Student: Which surface does this nanobody cover on its target, a GRAM domain-containing protein from Actinomycetes?

The target sequence, possibly a single domain, is MNNGDHVVLRAMANLWRGAESVGGRLTLTDQHLSFRAHALNLQTAPLDIPVGQIVGTRKYRNMGFVPNGLAVLTRDGVEYRFVVRKRDRWIERLAELTS

The starting nanobody is EVQLVESGGGLVQPGGSLRLSCAASGSSISLNYVAWYRQAPGKGRELVAGISSDGSIYYADSVKGRFTISRDNAKNTLYLQMNSLRPEDTAVYYCAFVEDPDDSFPFEFYWGQGTLVTVSS

Folding the sequences together gives this model.
Amino acid sequence: MNNGDHVVLRAMANLWRGAESVGGRLTLTDQHLSFRAHALNLQTAPLDIPVGQIVGTRKYRNMGFVPNGLAVLTRDGVEYRFVVRKRDRWIERLAELTS
Amino acid sequence: EVQLVESGGGLVQPGGSLRLSCAASGSSISLNYVAWYRQAPGKGRELVAGISSDGSIYYADSVKGRFTISRDNAKNTLYLQMNSLRPEDTAVYYCAFVEDPDDSFPFEFYWGQGTLVTVSS
Repeated sequence: MNNGDHVVLRAMANLWRGAESVGGRLTLTDQHLSFRAHALNLQTAPLDIPVGQIVGTRKYRNMGFVPNGLAVLTRDGVEYRFVVRKRDRWIERLAELTS
Repeated sequence: EVQLVESGGGLVQPGGSLRLSCAASGSSISLNYVAWYRQAPGKGRELVAGISSDGSIYYADSVKGRFTISRDNAKNTLYLQMNSLRPEDTAVYYCAFVEDPDDSFPFEFYWGQGTLVTVSS
């Protein structure tokens, strides 16, 4: 953990990588949104998104109907699709850090 | 560990009816998200109907009024009653089970092997 990083939220989550849902831990600090997969393999490389690169969030229905999807949109047009508990809390904290 | 076995598919004429069954084992369907998906040749899988963990029911617009999703919690079995069948309903139908993410992580999604429905005159 870097000296400037304070954990705001941390929880278990999934990250969609194509057709694969990868289980791991999602951590929001005052500097980064970070995902670390539980399974160790080359397809589960660490993800670190600087808060300054996040332009918004979007709720989505996971698998078309489950209301637990949280998409994070970045300045370069990439969308990261997460599955999280209590996604409104994540949205609120992300909005505080990005506005 | 979760296993889903679909049955009830077959060949039927347009306007006909079929009832699909999905027997689940390894987890209870009563507290989880359960759904039917279908995949026509050359297309992706699409959601047909689902029951959320709170009992709420969803239908795709293309099947509303013709299909009915239901479950029998005592038999741990999900059903799809398909009426007024059309040739465009031809597909492999898959039962799906999604564990409630409030009760389990990582989030897991399970498919059965599918049952073929062919609607042709």

Tutor: It covers strands around target M12, N14 and V83, plus loops carrying N62 to N68 and R85. Numbering runs sequentially along each chain, without an antibody scheme. All structures and binding effects here come from prediction, not from laboratory measurement.

Student: Is a mutant with A35→K in CDR1 and F105→W in CDR3 predicted to bind more tightly than the starting baseline?

Tutor: No, less tightly. Binder A35 rests against target F65, and binder F105 against M12, A13 and R85. The mutant has no reliable placement. A charge beside F65 or a bulkier ring could be responsible.

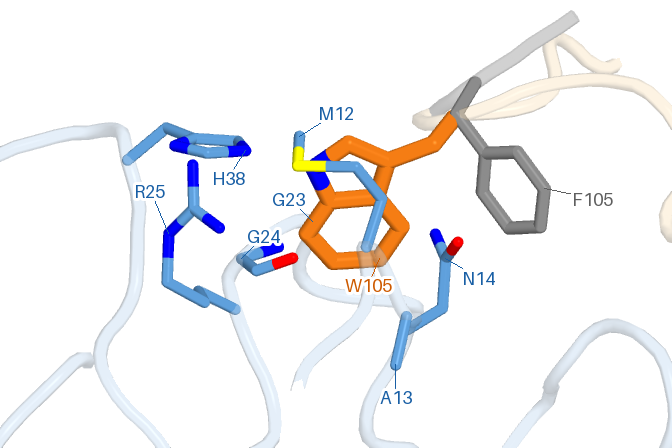
F105→W, overlaid on the earlier pose near target M12, A13 and H38, with the old side chain gray, the new one orange and target residues blue. These views use one predicted model apiece and draw its polar contacts as dashes; the description keeps to bonds found in a majority of the models.

Student: Does Y58→H in CDR2, with S104→G in CDR3, improve predicted binding, or is it a liability?

Tutor: It improves it, giving a new baseline. Neither original residue has a lasting contact, whereas H58 meets target F65 and G104 grazes M12. Binder F105 leaves M12 and A13, while target R85 gains a salt bridge from D100 and backbone hydrogen bonds from D102 and F105. Glycine may let the loop resettle, but neither mutation can take sole credit.

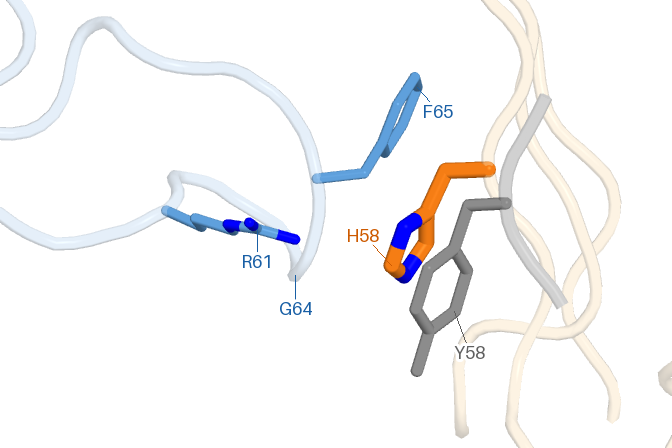
Y58→H with target R61, G64 and F65.

Student: Judge Y33→K in CDR1: does predicted binding drop?

Tutor: Yes, steeply. Binder Y33 lies across target F65, V66 and P67, and with lysine the binding arrangement becomes uncertain. That greasy patch probably suits a ring better than a charge.

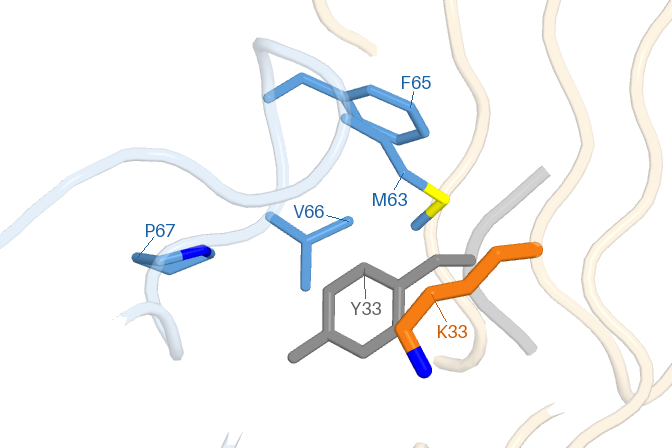
Y33→K with target F65, V66 and P67.

Student: Would swapping the baseline for Y33→F plus F107→P in CDR3 improve our hit?

Tutor: No, a large setback is predicted, with no dependable pose. Binder F107 touches target N14, N68, V83, V84 and R85, and its backbone hydrogen-bonds to N14. Proline removes both the aromatic ring and the backbone NH, but Y33 also loses its hydroxyl, so the blame can't be assigned.

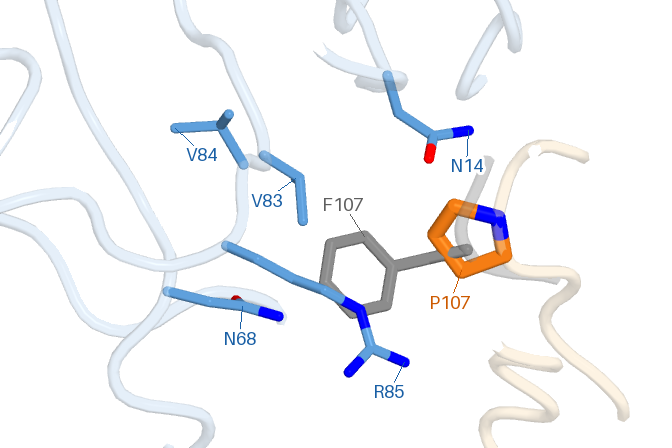
F107→P with target N14, N68, V83 and R85.

Student: Would F107→Q alone be expected to bind less well?

Tutor: Yes, less well, and its position on the target is unresolved. Glutamine keeps an ordinary backbone, which suggests that the phenyl ring's fit around target V83 matters in itself.

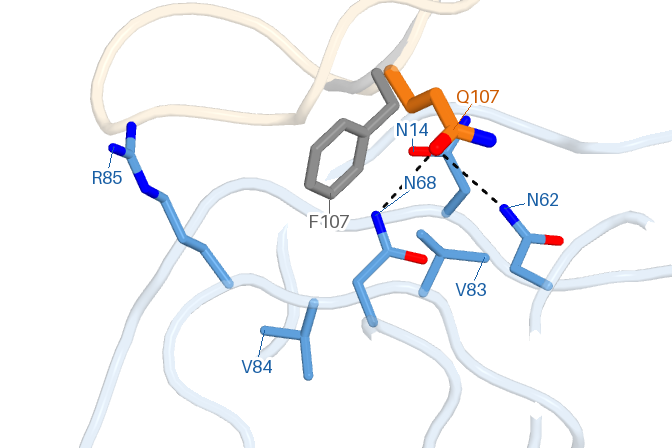
F107→Q with target N14, N68, V83 and R85.

Student: Does F105→P give tighter predicted binding?

Tutor: No, it is about as tight, so the baseline stays. Binder F105 bonds to target R85 through its backbone, while proline only brushes it. G104 takes over D102's backbone bond to R85, and contacts with target G23 and V84 lapse. The ring at 105 appears dispensable.

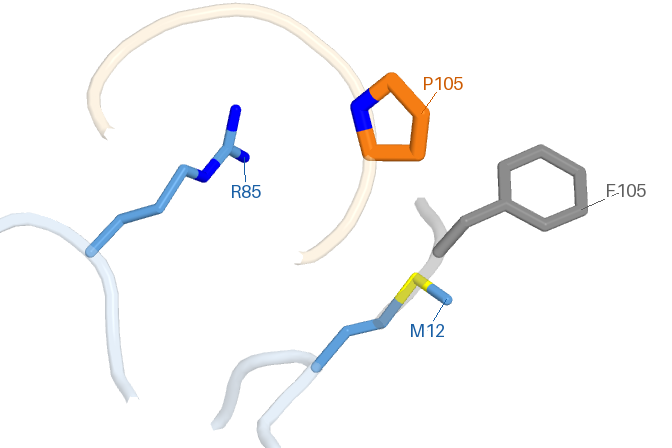
F105→P with target M12 and R85.

Student: Is G104→V with P106→L, both in CDR3, a predicted help or a liability?

Tutor: A severe liability. Binder G104 skims target M12, and P106 nestles against M12, G23 and H38. No convincing complex emerges for the mutant. Both mutations add bulk and alter backbone freedom, so either might distort the loop.

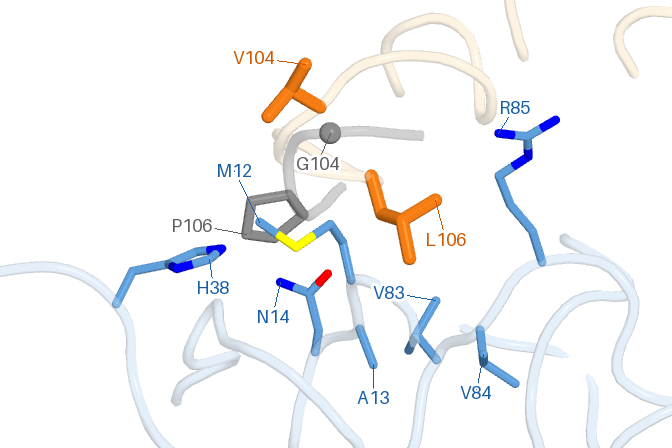
G104→V and P106→L with target M12, A13 and H38.

Student: Does modelled binding fall with Y33→E?

Tutor: Yes, it falls. The ring covering target F65, V66 and P67 is gone, and the pose is in doubt. Since both charges fare badly, this patch probably wants an uncharged partner.

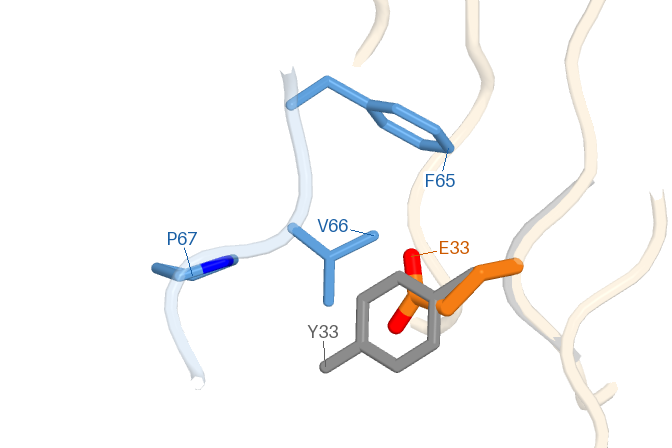
Y33→E with target F65, V66 and P67.

Student: Would adopting F109→Y in CDR3 improve our hit?

Tutor: Yes, a predicted improvement, and it becomes the baseline. Binder F109 touches target W16, S21, N62 and M63. Tyrosine keeps the packing against W16, S21 and M63 and hydrogen-bonds to S21 and N62. Its hydroxyl seems to satisfy polar neighbours at no cost to the ring's fit.

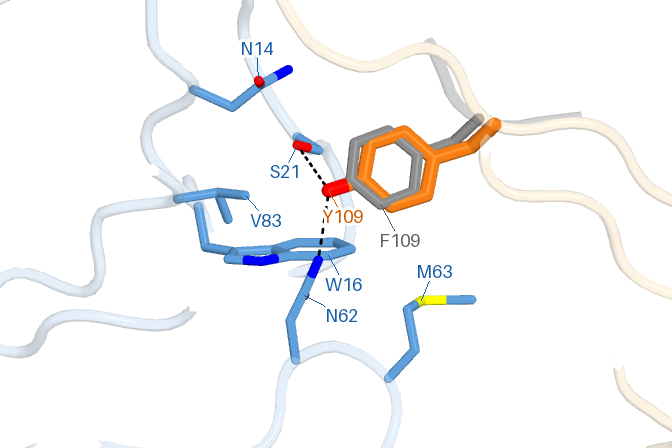
F109→Y with target W16, S21, N62 and M63.

Student: Would S52→T in CDR2 be expected to bind less well?

Tutor: No, better, so we carry it forward. Binder S52 hardly reaches target F65, while threonine sits against it, plausibly through its extra methyl. Binder P106 also gains target A13, and the backbone bond to R85 passes from D102 to G104.

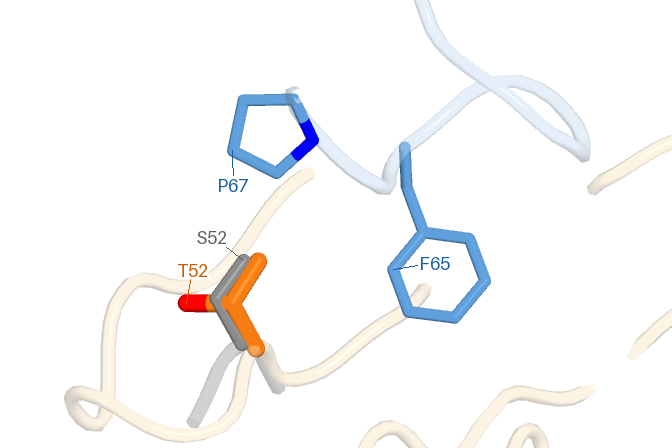
S52→T with target F65 and P67.

Student: Is V98→I in CDR3 predicted to bind more tightly?

Tutor: No, about as tightly, and the baseline is unchanged. Binder V98 touches target M63, and the longer isoleucine reaches F65 too, but that extra contact brings no evident benefit.

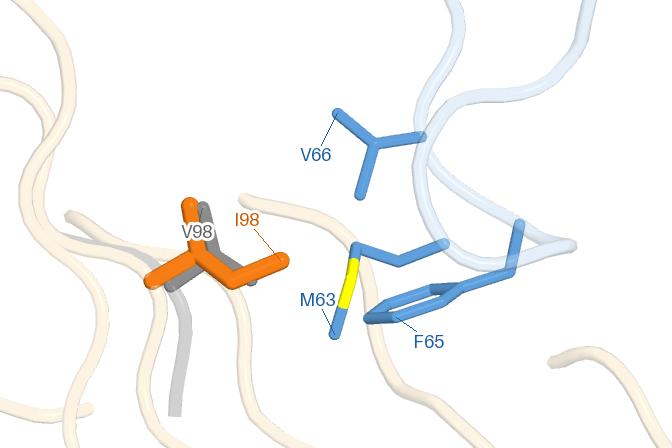
V98→I with target M63 and F65.

Student: Does P106→G with F107→L help or hurt predicted binding?

Tutor: It hurts badly, leaving no trustworthy pose. Binder P106 fits against target M12, A13, G23 and H38, and F107 against N68, V83 and R85. Glycine gives up rigidity and leucine gives up a flat ring, and either loss could matter.

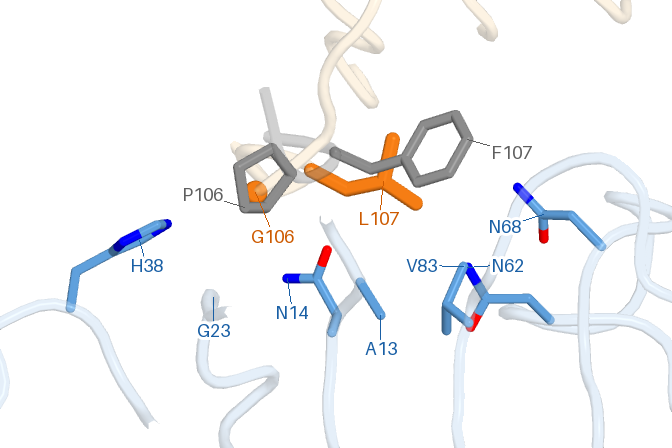
P106→G and F107→L with target A13, G23, H38 and V83.

Student: Judge V98→I together with F105→E: does predicted binding drop?

Tutor: No, it climbs, and both join the baseline. Binder I98 again adds target F65 to M63. E105 keeps the backbone bond to R85 and adds a hydrogen bond to target H38. Because V98→I alone is neutral, glutamate is the likely source of the gain, offering histidine a polar partner that phenylalanine cannot.

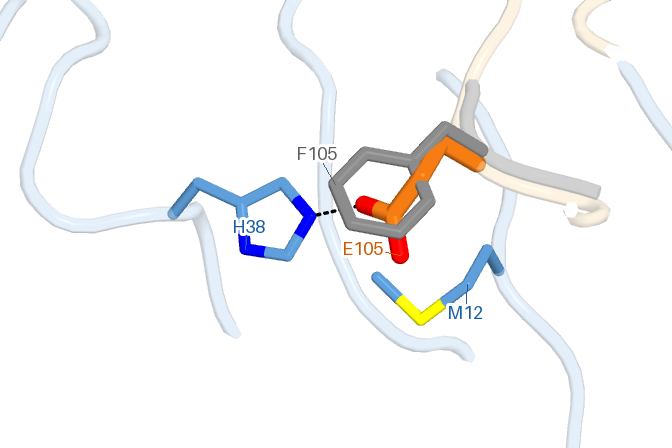
F105→E with target M12 and H38.

Student: Would switching to I98→Y plus P106→Q improve our hit?

Tutor: No, the predicted setback is large. Binder Y98 still touches target M63 and F65. Q106 keeps G23 and hydrogen-bonds to H38, but loses proline's contact with M12 and A13. The bonds from binder E105 to H38, G104 to R85 and Y109 to S21 vanish, though P101 gains one to R85. Either mutation could be shifting the loop.

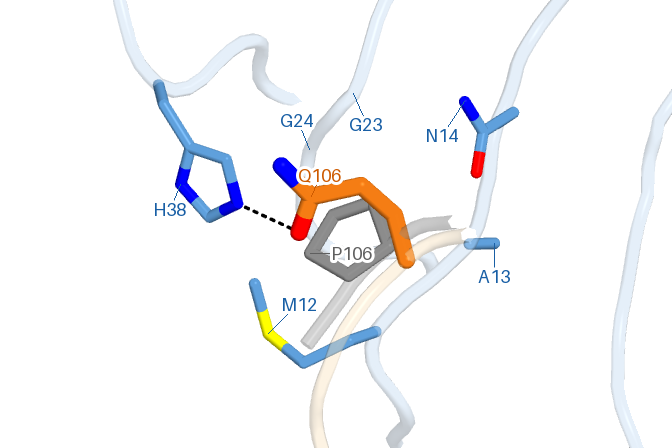
P106→Q with target M12, A13, G23 and H38.

Student: Would P106→I with F107→Q be expected to bind less well?

Tutor: Yes, less well. Binder I106 retains target M12 and G23 but loses A13 and H38. Q107 keeps N14 and V83, leaves R85, and hydrogen-bonds to N62 and N68. The salt bridge to R85 moves from binder D100 to D103, and E105 lets go of H38. The new polar bonds apparently don't compensate for replacing the two rings.

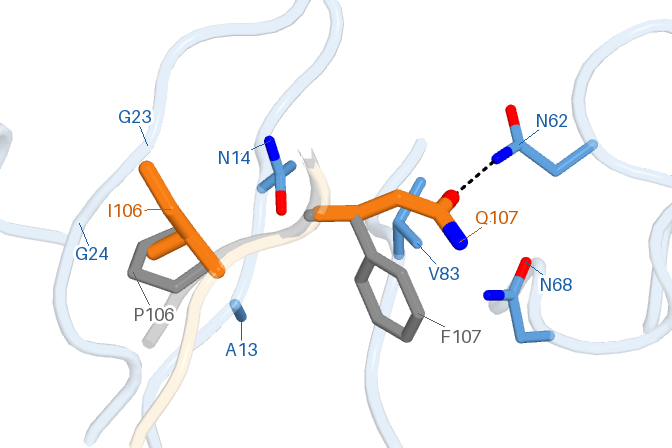
P106→I and F107→Q with target N14, G23, N62, N68 and V83.

Student: Does P106→N alone give tighter predicted binding?

Tutor: No, far weaker. Binder N106 still touches target M12 and G23, and hydrogen-bonds to N14, H38 and the backbone of A13 and G24. Yet the bonds from binder E105 to H38 and G104 to R85 disappear. Proline probably holds the loop in shape for its neighbours, and new bonds may merely replace those made with water.

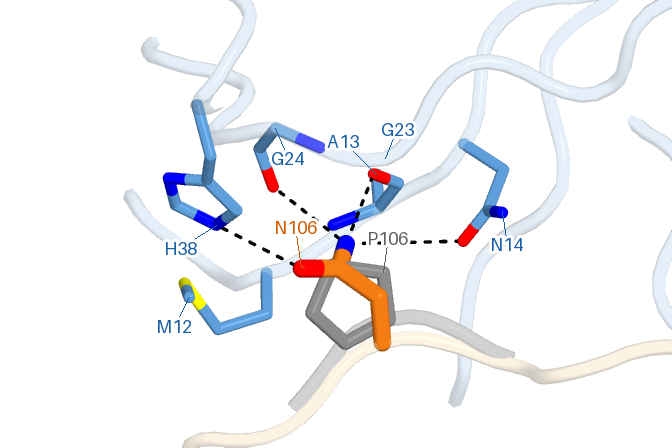
P106→N with target A13, N14, G24 and H38.

Student: Which design comes out best overall?

Tutor: The one carrying S52→T, Y58→H, V98→I, S104→G, F105→E and F109→Y. It is predicted to bind far better than the start, with a confidently modelled interface.

Its sequence is EVQLVESGGGLVQPGGSLRLSCAASGSSISLNYVAWYRQAPGKGRELVAGITSDGSIHYADSVKGRFTISRDNAKNTLYLQMNSLRPEDTAVYYCAFIEDPDDGEPFEYYWGQGTLVTVSS

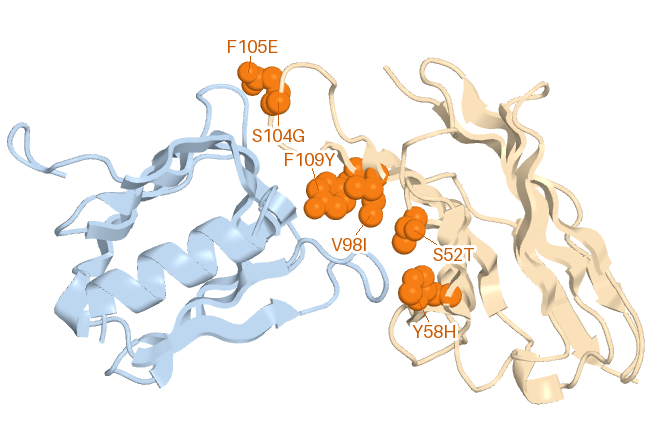
The final complex, with the target pale blue, the binder pale orange and side chains that differ from the start as orange spheres.

Student: So what does this target want from a binder?

Tutor: The predictions favor largely nonpolar cover for the target's M63 to V66 stretch, supplied by binder Y33, A35, L47, H58 and I98, with Y37 bonding to the M63 backbone. Threonine is preferred to serine at binder 52, though its contact with F65 doesn't persist in the final design.

In CDR3, they favor rigid P106 against target M12, A13, G23 and H38, and aromatic F107 against V83, with its backbone bonded to N14. Polar groups fit around that pair: binder D100 and the G104 and E105 backbones hold target R85, E105 meets H38, and Y109 bonds to S21 and N62.

They argue against charge at binder 33 and against replacing P106 or F107, even with side chains that offer more hydrogen bonds.